A nanobody against a Chloroflexota protein-tyrosine-phosphatase

The target was a protein-tyrosine-phosphatase from Chloroflexota.

Target sequence: MIRVLFVCLGNICRSPMAEAVFQHLVNEAGLSDQIVVDSAGTGGWHIGERAHSGTLRELAKHNIPYDGRARQLARADFENFDYILTMDYDNLETVQSRQPKDTQPVIKPFLEYANGVVDKEVPDPYYTGGFDYVYKLIENASHGLLKAIREEHGL

Starting nanobody, numbered sequentially along its chain: EVQLVESGGGTVQPGGSLRLSCEVSGTFSRILFMGWDRQAPGKQRELVATITEDGRTNYADSVKGRFAISRDKDKNTVYLEMNNLKPEDTAVYYCDVAYLPPSGRTLKGSWGQGTQVTVSS

The two are predicted to dock like this:
């Protein structure tokens, strides 16, 4: 069982979209019994809330459902997940600062799995919008991530 | 970049009250969210309360009716009034903020160093 966690600041825009898109690809690959997908936020301001309406609307354009609720990154996540993938470098710094010393998940920026894009971070659409561009980046990186997991774990 | 200075922690008996405060200073254009988290020894970090720029509040179920969050918009300061304190409220309490830097378009999060609250007989 491979466990993947996506992390952004608030867990309402970027990381829910990444969770939904990657889960969709996992399902299409017939790997839903072998890969677990979740998301969390570094901050707790939106705990219990549904994803941002912009995220849900963008996912709906692609026929991808999402009914998750925001939660905060917990200490147990570092023990329970094999991959903790961050949307931007501020997320990465925060996740690393909270990592217990005896845990060894793969912690890195999600867009390291992207191909053919110049972006190094998934932009935060909360303030400026652009959910469609965020989706393109997330979809690209999701394909690369699935390929990397399948190769690393013989799936 | 911002600095968060927490104060008001301490030791009280069960049923007691404390008021935490947190002042945000440094360089920013806007503070969108402020709040308090807590972490007891050996426990997960958990939300306590949040307040939005326009004053909407949210509370963890374990503190509803006992804690009140407020902010002073002129001083960039957030407060947590804690009443009817219980031993299970013992934790380090962290101030947190989501803000925009002066020239940035991306929200940033920042957390304080924490202030100890101890509820014991």
């Amino acid at each position: 069982m491979i466990r993947v966690l996506f992390v952004c600041l608030g867990n309402i825009c970027r990381s829910p979209m990444a969770e939904a898109v990657f889960q969709h690809l996992v399902n299409e690959a017939g790997l839903s019994d072998q890969i677990v997908v979740d998301s969390a936020g570094t901050g707790g301001w939106h705990i219990g809330e549904r994803a941002h309406s912009g995220t849900l609307r963008e996912l709906a354009k692609h026929n991808i459902p999402y009914d998750g609720r925001a939660r905060q990154l917990a200490r147990a996540d570092f023990e329970n997940f094999d991959y903790i993938l961050t949307m931007d470098y501020d997320n990465l710094e925060t996740v690393q600062s909270r990592q217990p010393k005896d845990t060894q998940p793969v912690i890195k920026p999600f867009l390291e799995y992207a191909n053919g894009v110049v972006d190094k971070e998934v932009p935060d659409p909360y303030y400026t919008g652009g959910f469609d561009y965020v989706y393109k980046l997330i979809e690209n990186a999701s394909h690369g991530l699935l390929k990397a997991i399948r190769e690393e774990h013989g799936l | 970049e911002v600095q968060l200075v927490e104060s008001g922690g301490g030791t009280v008996q069960p049923g007691g009250s404390l008021r935490l405060s947190c002042e945000v200073s440094g360089t920013f254009s806007r503070i969108l969210f402020m709040g308090w988290d807590r972490q007891a020894p050996g426990k997960q970090r958990e939300l306590v309360a949040t307040i939005t720029e326009d004053g909407r509040t949210n509370y963890a179920d374990s503190v509803k009716g006992r804690f009140a969050i407020s902010r002073d918009k002129d001083k960039n300061t957030v407060y947590l009034e804690m009443n009817n304190l219980k031993p299970e409220d013992t934790a380090v309490y962290y101030c947190d903020v989501a803000y925009l830097p002066p020239s940035g378009r991306t929200l940033k999060g920042s957390w304080g160093q924490g202030t100890q609250v101890t509820v014991s007989s």

Every structure and binding outcome here was computed, and none was measured.

1. The first design changed phenylalanine 33 to isoleucine and aspartate 96 to glutamate, and predicted affinity fell below that of the starting nanobody, our initial reference. In CDR1, Phe33 had rested against the target's Trp45, His46 and Tyr126, while Asp96 in CDR3 had hydrogen-bonded to Trp45. The variant had no reliable pose, and either replacement could have disturbed the fit around that tryptophan.

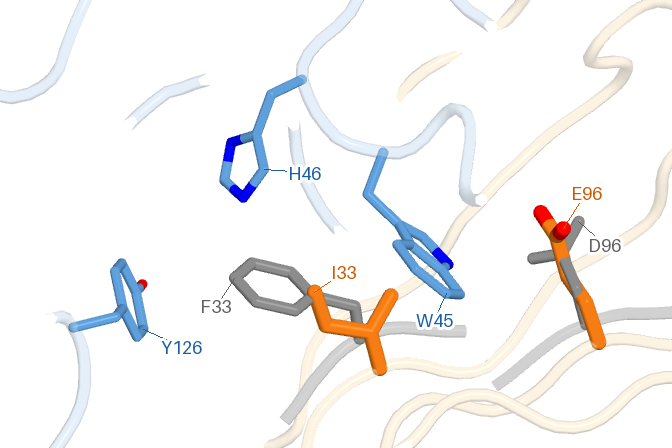
Phenylalanine 33 to isoleucine and aspartate 96 to glutamate, with old side chains gray, new ones orange, and target Trp45, His46 and Tyr126 blue. These views use one predicted model apiece and draw its polar contacts as dashes; some don't hold up in repeat predictions, and the text doesn't count them.

2. Next came leucine 107 to glycine with glycine 109 to asparagine, which appeared to impair modeled binding. In CDR3, Leu107 had lain against the target's Tyr126, and Gly109 had grazed its Leu9 and Trp45. Removing one side chain while adding another left no dependable placement, and we could not separate the two effects.

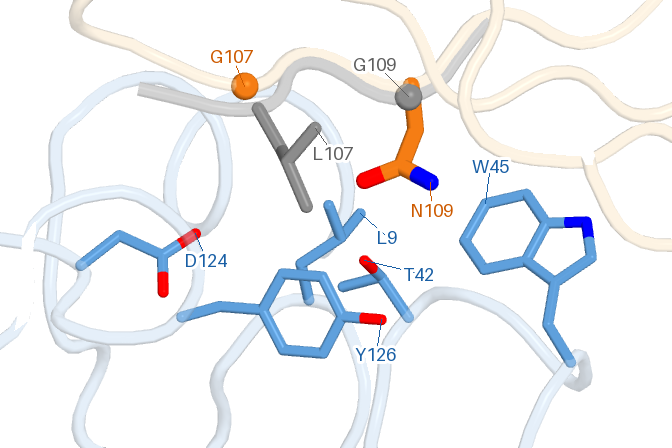
Leucine 107 to glycine and glycine 109 to asparagine, overlaid on the earlier pose near target Leu9, Trp45 and Tyr126.

3. With arginine 30 to isoleucine, predicted binding stayed about level. Arg30 in CDR1 had only brushed the target's Tyr127, and isoleucine made no lasting contact, so there was apparently little to lose. We kept the reference.

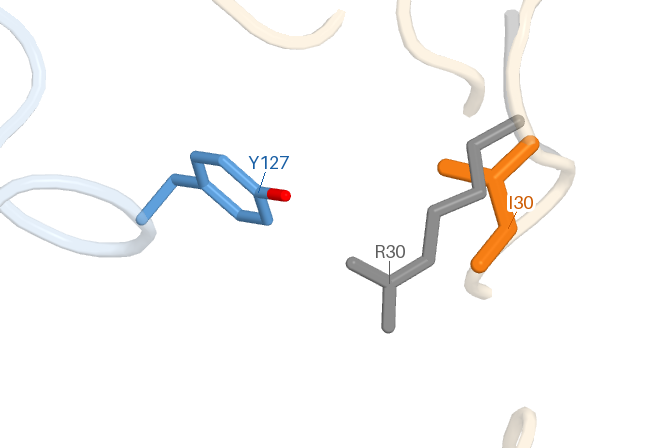
Arginine 30 to isoleucine, with target Tyr127.

4. For leucine 107 to glutamate, computed affinity diminished, and the complex could not be modeled with confidence. A hydrophobic contact with the target's Tyr126 had been traded for a negative charge, probably unwelcome so near the target's Asp124.

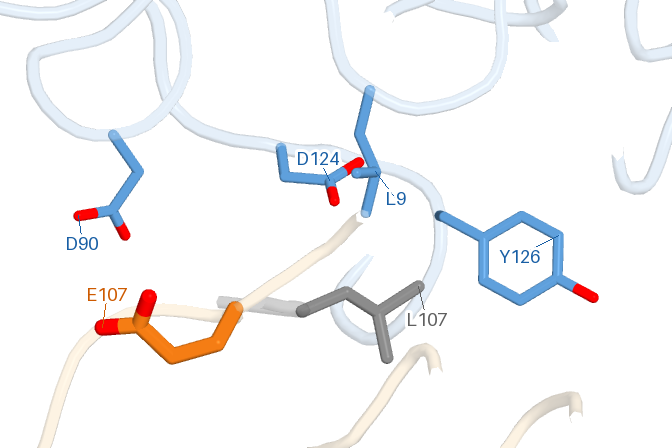
Leucine 107 to glutamate, overlaid on the earlier pose near target Asp90, Asp124 and Tyr126.

5. We then modeled arginine 105 to lysine with threonine 106 to valine, and the pair appeared to weaken binding. In CDR3, Arg105 had leaned on the target's Thr128, and Thr106 had just reached its Asp88 and Asp124. Valine cannot offer those acids a side-chain hydrogen bond, but with two replacements and no trustworthy pose, the cause remained open.

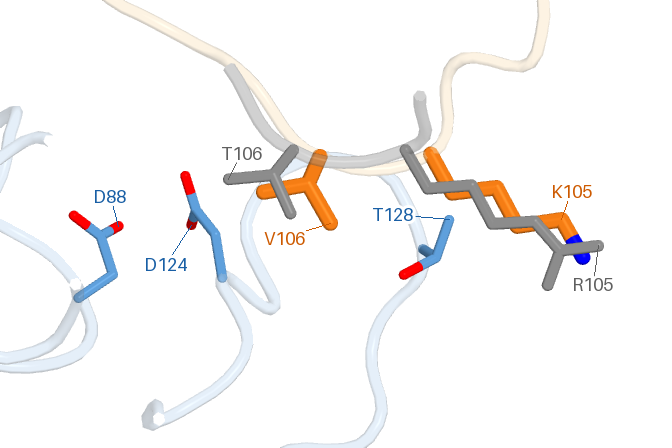
Arginine 105 to lysine and threonine 106 to valine, with target Asp88, Asp124 and Thr128.

6. Given threonine 106 to asparagine alone, predicted binding rose sharply. Where threonine had made glancing contact, Asn106 hydrogen-bonded to the target's Asp88 and the backbone of Asp124, and nestled against Pro123 and Asp124. The amide seemed to have the reach to bridge two target loops. The binder's Leu107 also gained a backbone hydrogen bond to Asp124, and its Arg45 moved away from the like-charged target Arg98, although binder Asp37 and Arg105 lost contacts. This became the reference.

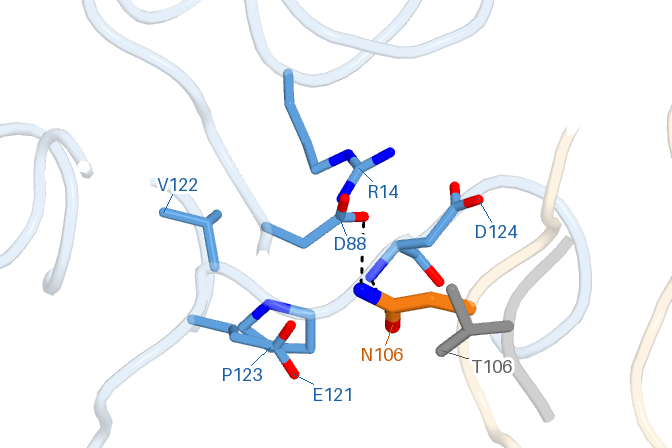
Threonine 106 to asparagine, with target Asp88, Pro123 and Asp124.

7. With glycine 35 to glutamate, predicted affinity fell far below the new reference. Gly35 in CDR1 had sat at the edge of the target's Trp45, and the variant found no convincing pose. Presumably there was little room there for a long, charged side chain.

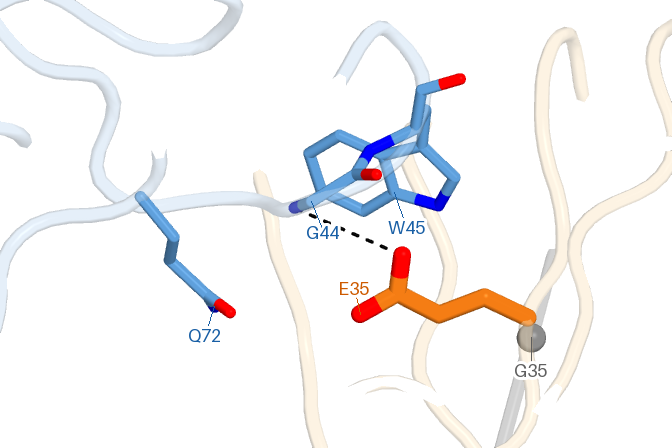
Glycine 35 to glutamate, with target Gly44, Trp45 and Gln72.

8. The next design, alanine 98 to proline with glycine 109 to serine, appeared to impair modeled binding severely. In CDR3, Ala98 had pressed against the target's Trp45, and the backbone of Gly109 had hydrogen-bonded to its Asp90. Both replacements restrict backbone freedom and either might have distorted the loop, but no reliable pose showed which.

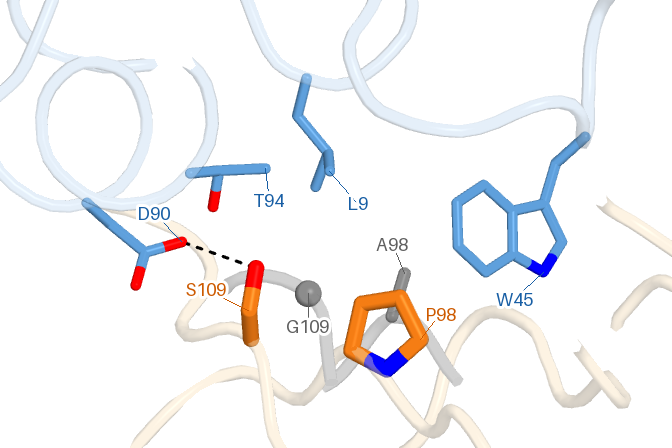
Alanine 98 to proline and glycine 109 to serine, with target Trp45 and Asp90.

9. Predicted binding dropped steeply with asparagine 106 to serine and leucine 107 to valine. The variant could not be placed confidently. Serine may have been too short to span the target's Asp88 and Asp124, and valine too short to match leucine's contacts with target Leu9 and Tyr126.

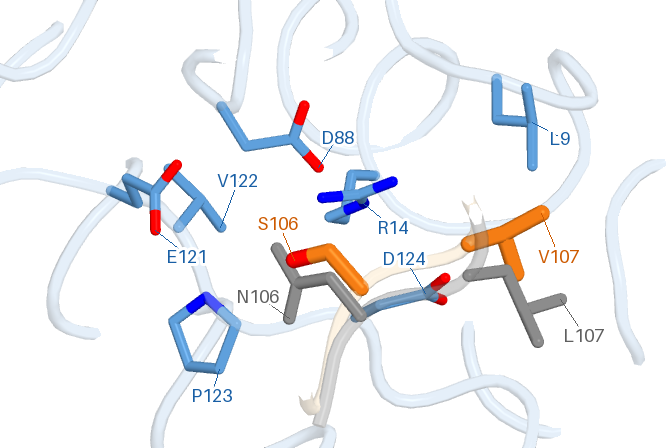
Asparagine 106 to serine and leucine 107 to valine, overlaid on the earlier pose near target Leu9, Asp88 and Asp124.

10. For leucine 107 to asparagine, computed affinity was greatly diminished. Asn107 still hydrogen-bonded to the target's Asp124, but no longer packed against Leu9 or Tyr126, and the binder's Leu32 lost Tyr126 too. Since the two side chains are similar in size, leucine's hydrophobic surface was probably what mattered.

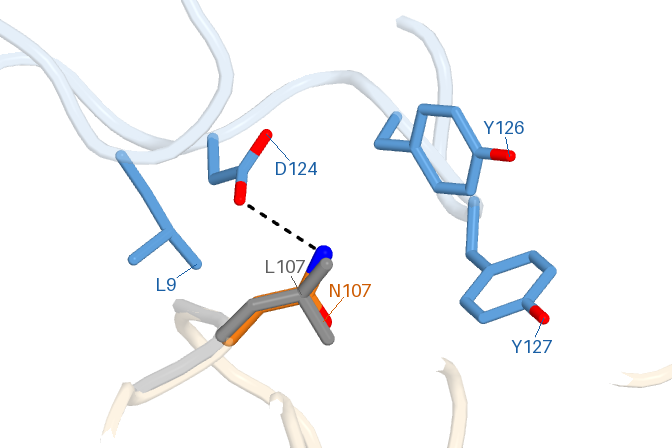
Leucine 107 to asparagine, with target Leu9, Asp124 and Tyr126.

11. We modeled aspartate 96 to serine, and it appeared to leave binding essentially unaffected. Serine preserved both the hydrogen bond and the packing with the target's Trp45, suggesting that a short polar group sufficed without a charge. The binder's Trp111 picked up target Gly43 and Trp45, while its Arg45 again approached target Arg98. The reference kept aspartate.

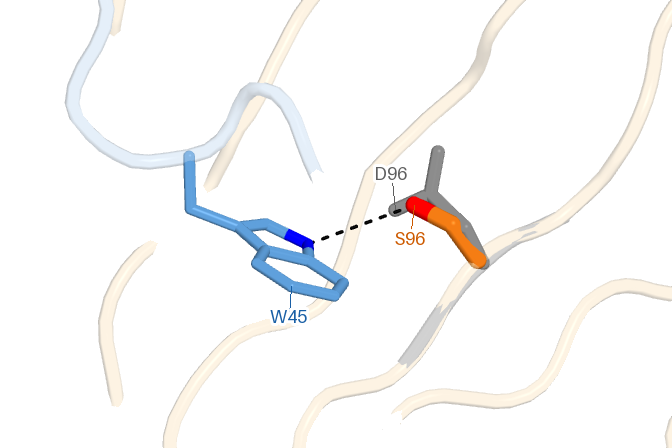
Aspartate 96 to serine, with target Trp45.

12. Given leucine 32 to alanine and asparagine 58 to lysine, predicted binding rose substantially. In CDR2, Asn58 had scarcely reached the target's Ile47, whereas Lys58 formed a salt bridge with Glu49 and hydrogen bonds to the backbone of Trp45 and Ile47. A long, positive side chain suited that acid and those backbone oxygens. In CDR1, position 32 shifted from the target's Tyr126 to Tyr127, which also gained a hydrogen bond from binder Glu53 and packing from binder Leu107. Neither replacement could take sole credit, and both entered the reference.

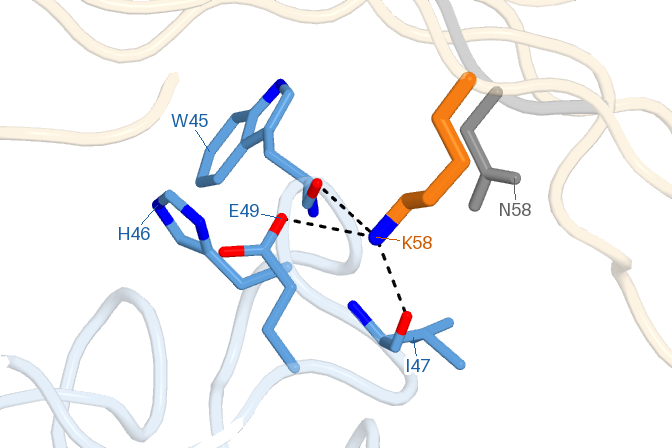
Asparagine 58 to lysine, with target Trp45, Ile47 and Glu49.

13. With phenylalanine 33 to isoleucine and leucine 107 to tryptophan, predicted affinity fell well short of that reference. Ile33 kept the target's Trp45 but lost His46 and Tyr126. Trp107 kept its backbone hydrogen bond and lay against target Asp124 and Tyr127, but it too gave up Tyr126. Losing that ring from both positions was a plausible cause.

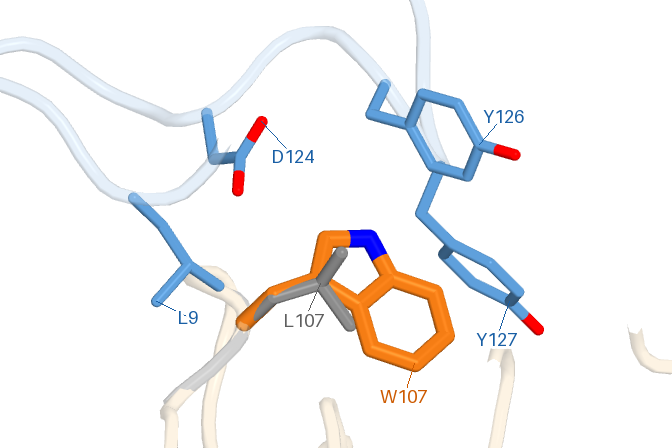
Leucine 107 to tryptophan, with target Asp124, Tyr126 and Tyr127.

14. We next modeled alanine 32 to lysine, which appeared to weaken binding greatly. Lys32 still touched the target's Tyr127, but binder Arg30 and Glu53 lost their contacts with it, and binder Phe33 lost Tyr126. The long, charged side chain seemed to unsettle its neighbors around the two tyrosines, outweighing some new packing elsewhere.

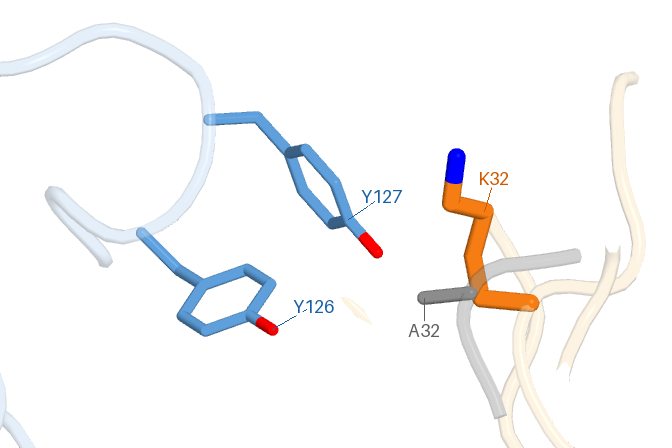
Alanine 32 to lysine, with target Tyr126 and Tyr127.

15. Predicted binding dropped heavily with leucine 100 to glutamate and glycine 109 to alanine. Leu100 in CDR3 had packed against the target's Tyr127, while glutamate held no steady contact. Ala109 kept the backbone hydrogen bond to target Asp90 and added contact with Trp45. The lost hydrophobic contact was the likelier explanation, though neither replacement was tried alone.

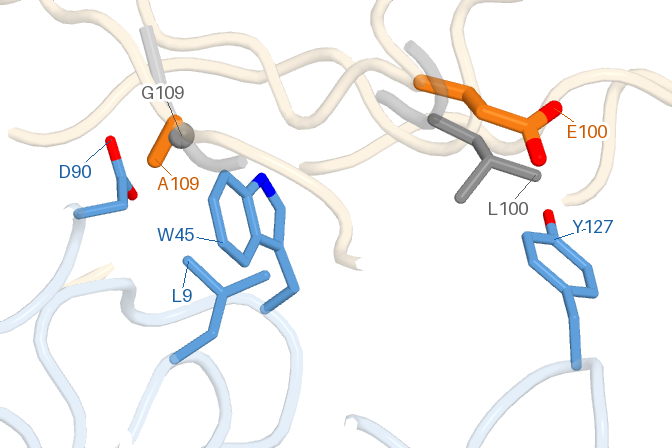
Leucine 100 to glutamate and glycine 109 to alanine, with target Trp45, Asp90 and Tyr127.

16. For threonine 50 to serine with asparagine 106 to glutamine, computed affinity diminished. Ser50 in CDR2 stayed against the target's Trp45 and gained a hydrogen bond to its backbone, while binder Lys58 lost one. Gln106 kept the bonds to target Asp88 and Asp124, but lacked the one to the Val122 backbone that asparagine made in the current reference. Either change might have accounted for the decline.

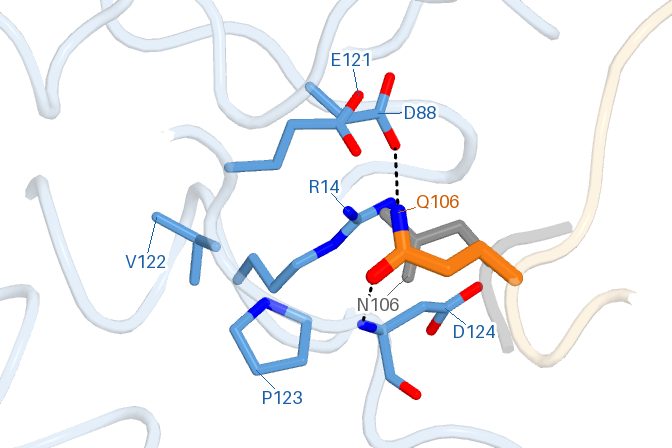
Asparagine 106 to glutamine, with target Asp88, Val122, Pro123 and Asp124.

The best overall was design 12, carrying leucine 32 to alanine, asparagine 58 to lysine and threonine 106 to asparagine. It had a confidently modeled interface and was predicted to bind far better than the starting nanobody.

Final sequence: EVQLVESGGGTVQPGGSLRLSCEVSGTFSRIAFMGWDRQAPGKQRELVATITEDGRTKYADSVKGRFAISRDKDKNTVYLEMNNLKPEDTAVYYCDVAYLPPSGRNLKGSWGQGTQVTVSS

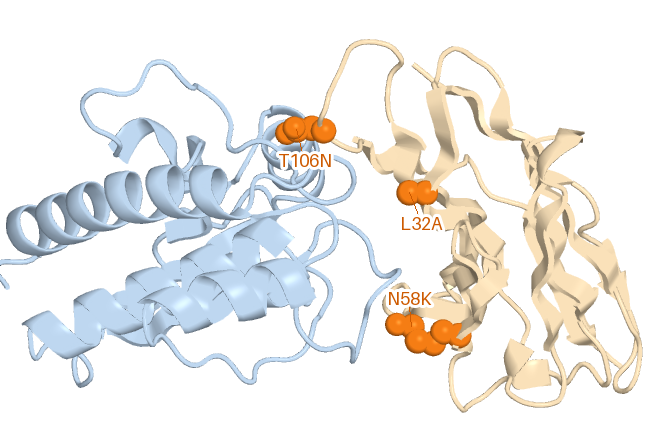
The final complex, with the target pale blue, the binder pale orange, and side chains that differ from the start as orange spheres.

For this target, the predictions favored close packing around three aromatic residues. The target's Trp45 was surrounded by binder Phe33, Thr50, Ala98 and a short polar residue at 96, either aspartate or serine. Its Tyr126 and Tyr127 were covered by binder Phe33, Leu107, Leu100 and Ala32, with hydrogen bonds to Tyr127 from Arg30 and Glu53. They also favored two polar anchors on the binder: Asn106, linking target Asp88 to the backbone of Val122 and Asp124, and Lys58, introduced together with Ala32, reaching target Glu49.

The predictions argued against glutamate at binder position 35, lysine at 32, and polar or acidic side chains at 107, where no design lacking leucine matched its reference. On weaker evidence from paired replacements, they favored keeping the aromatic ring at 33, the hydrophobic side chain at 100, alanine at 98 and glycine at 109.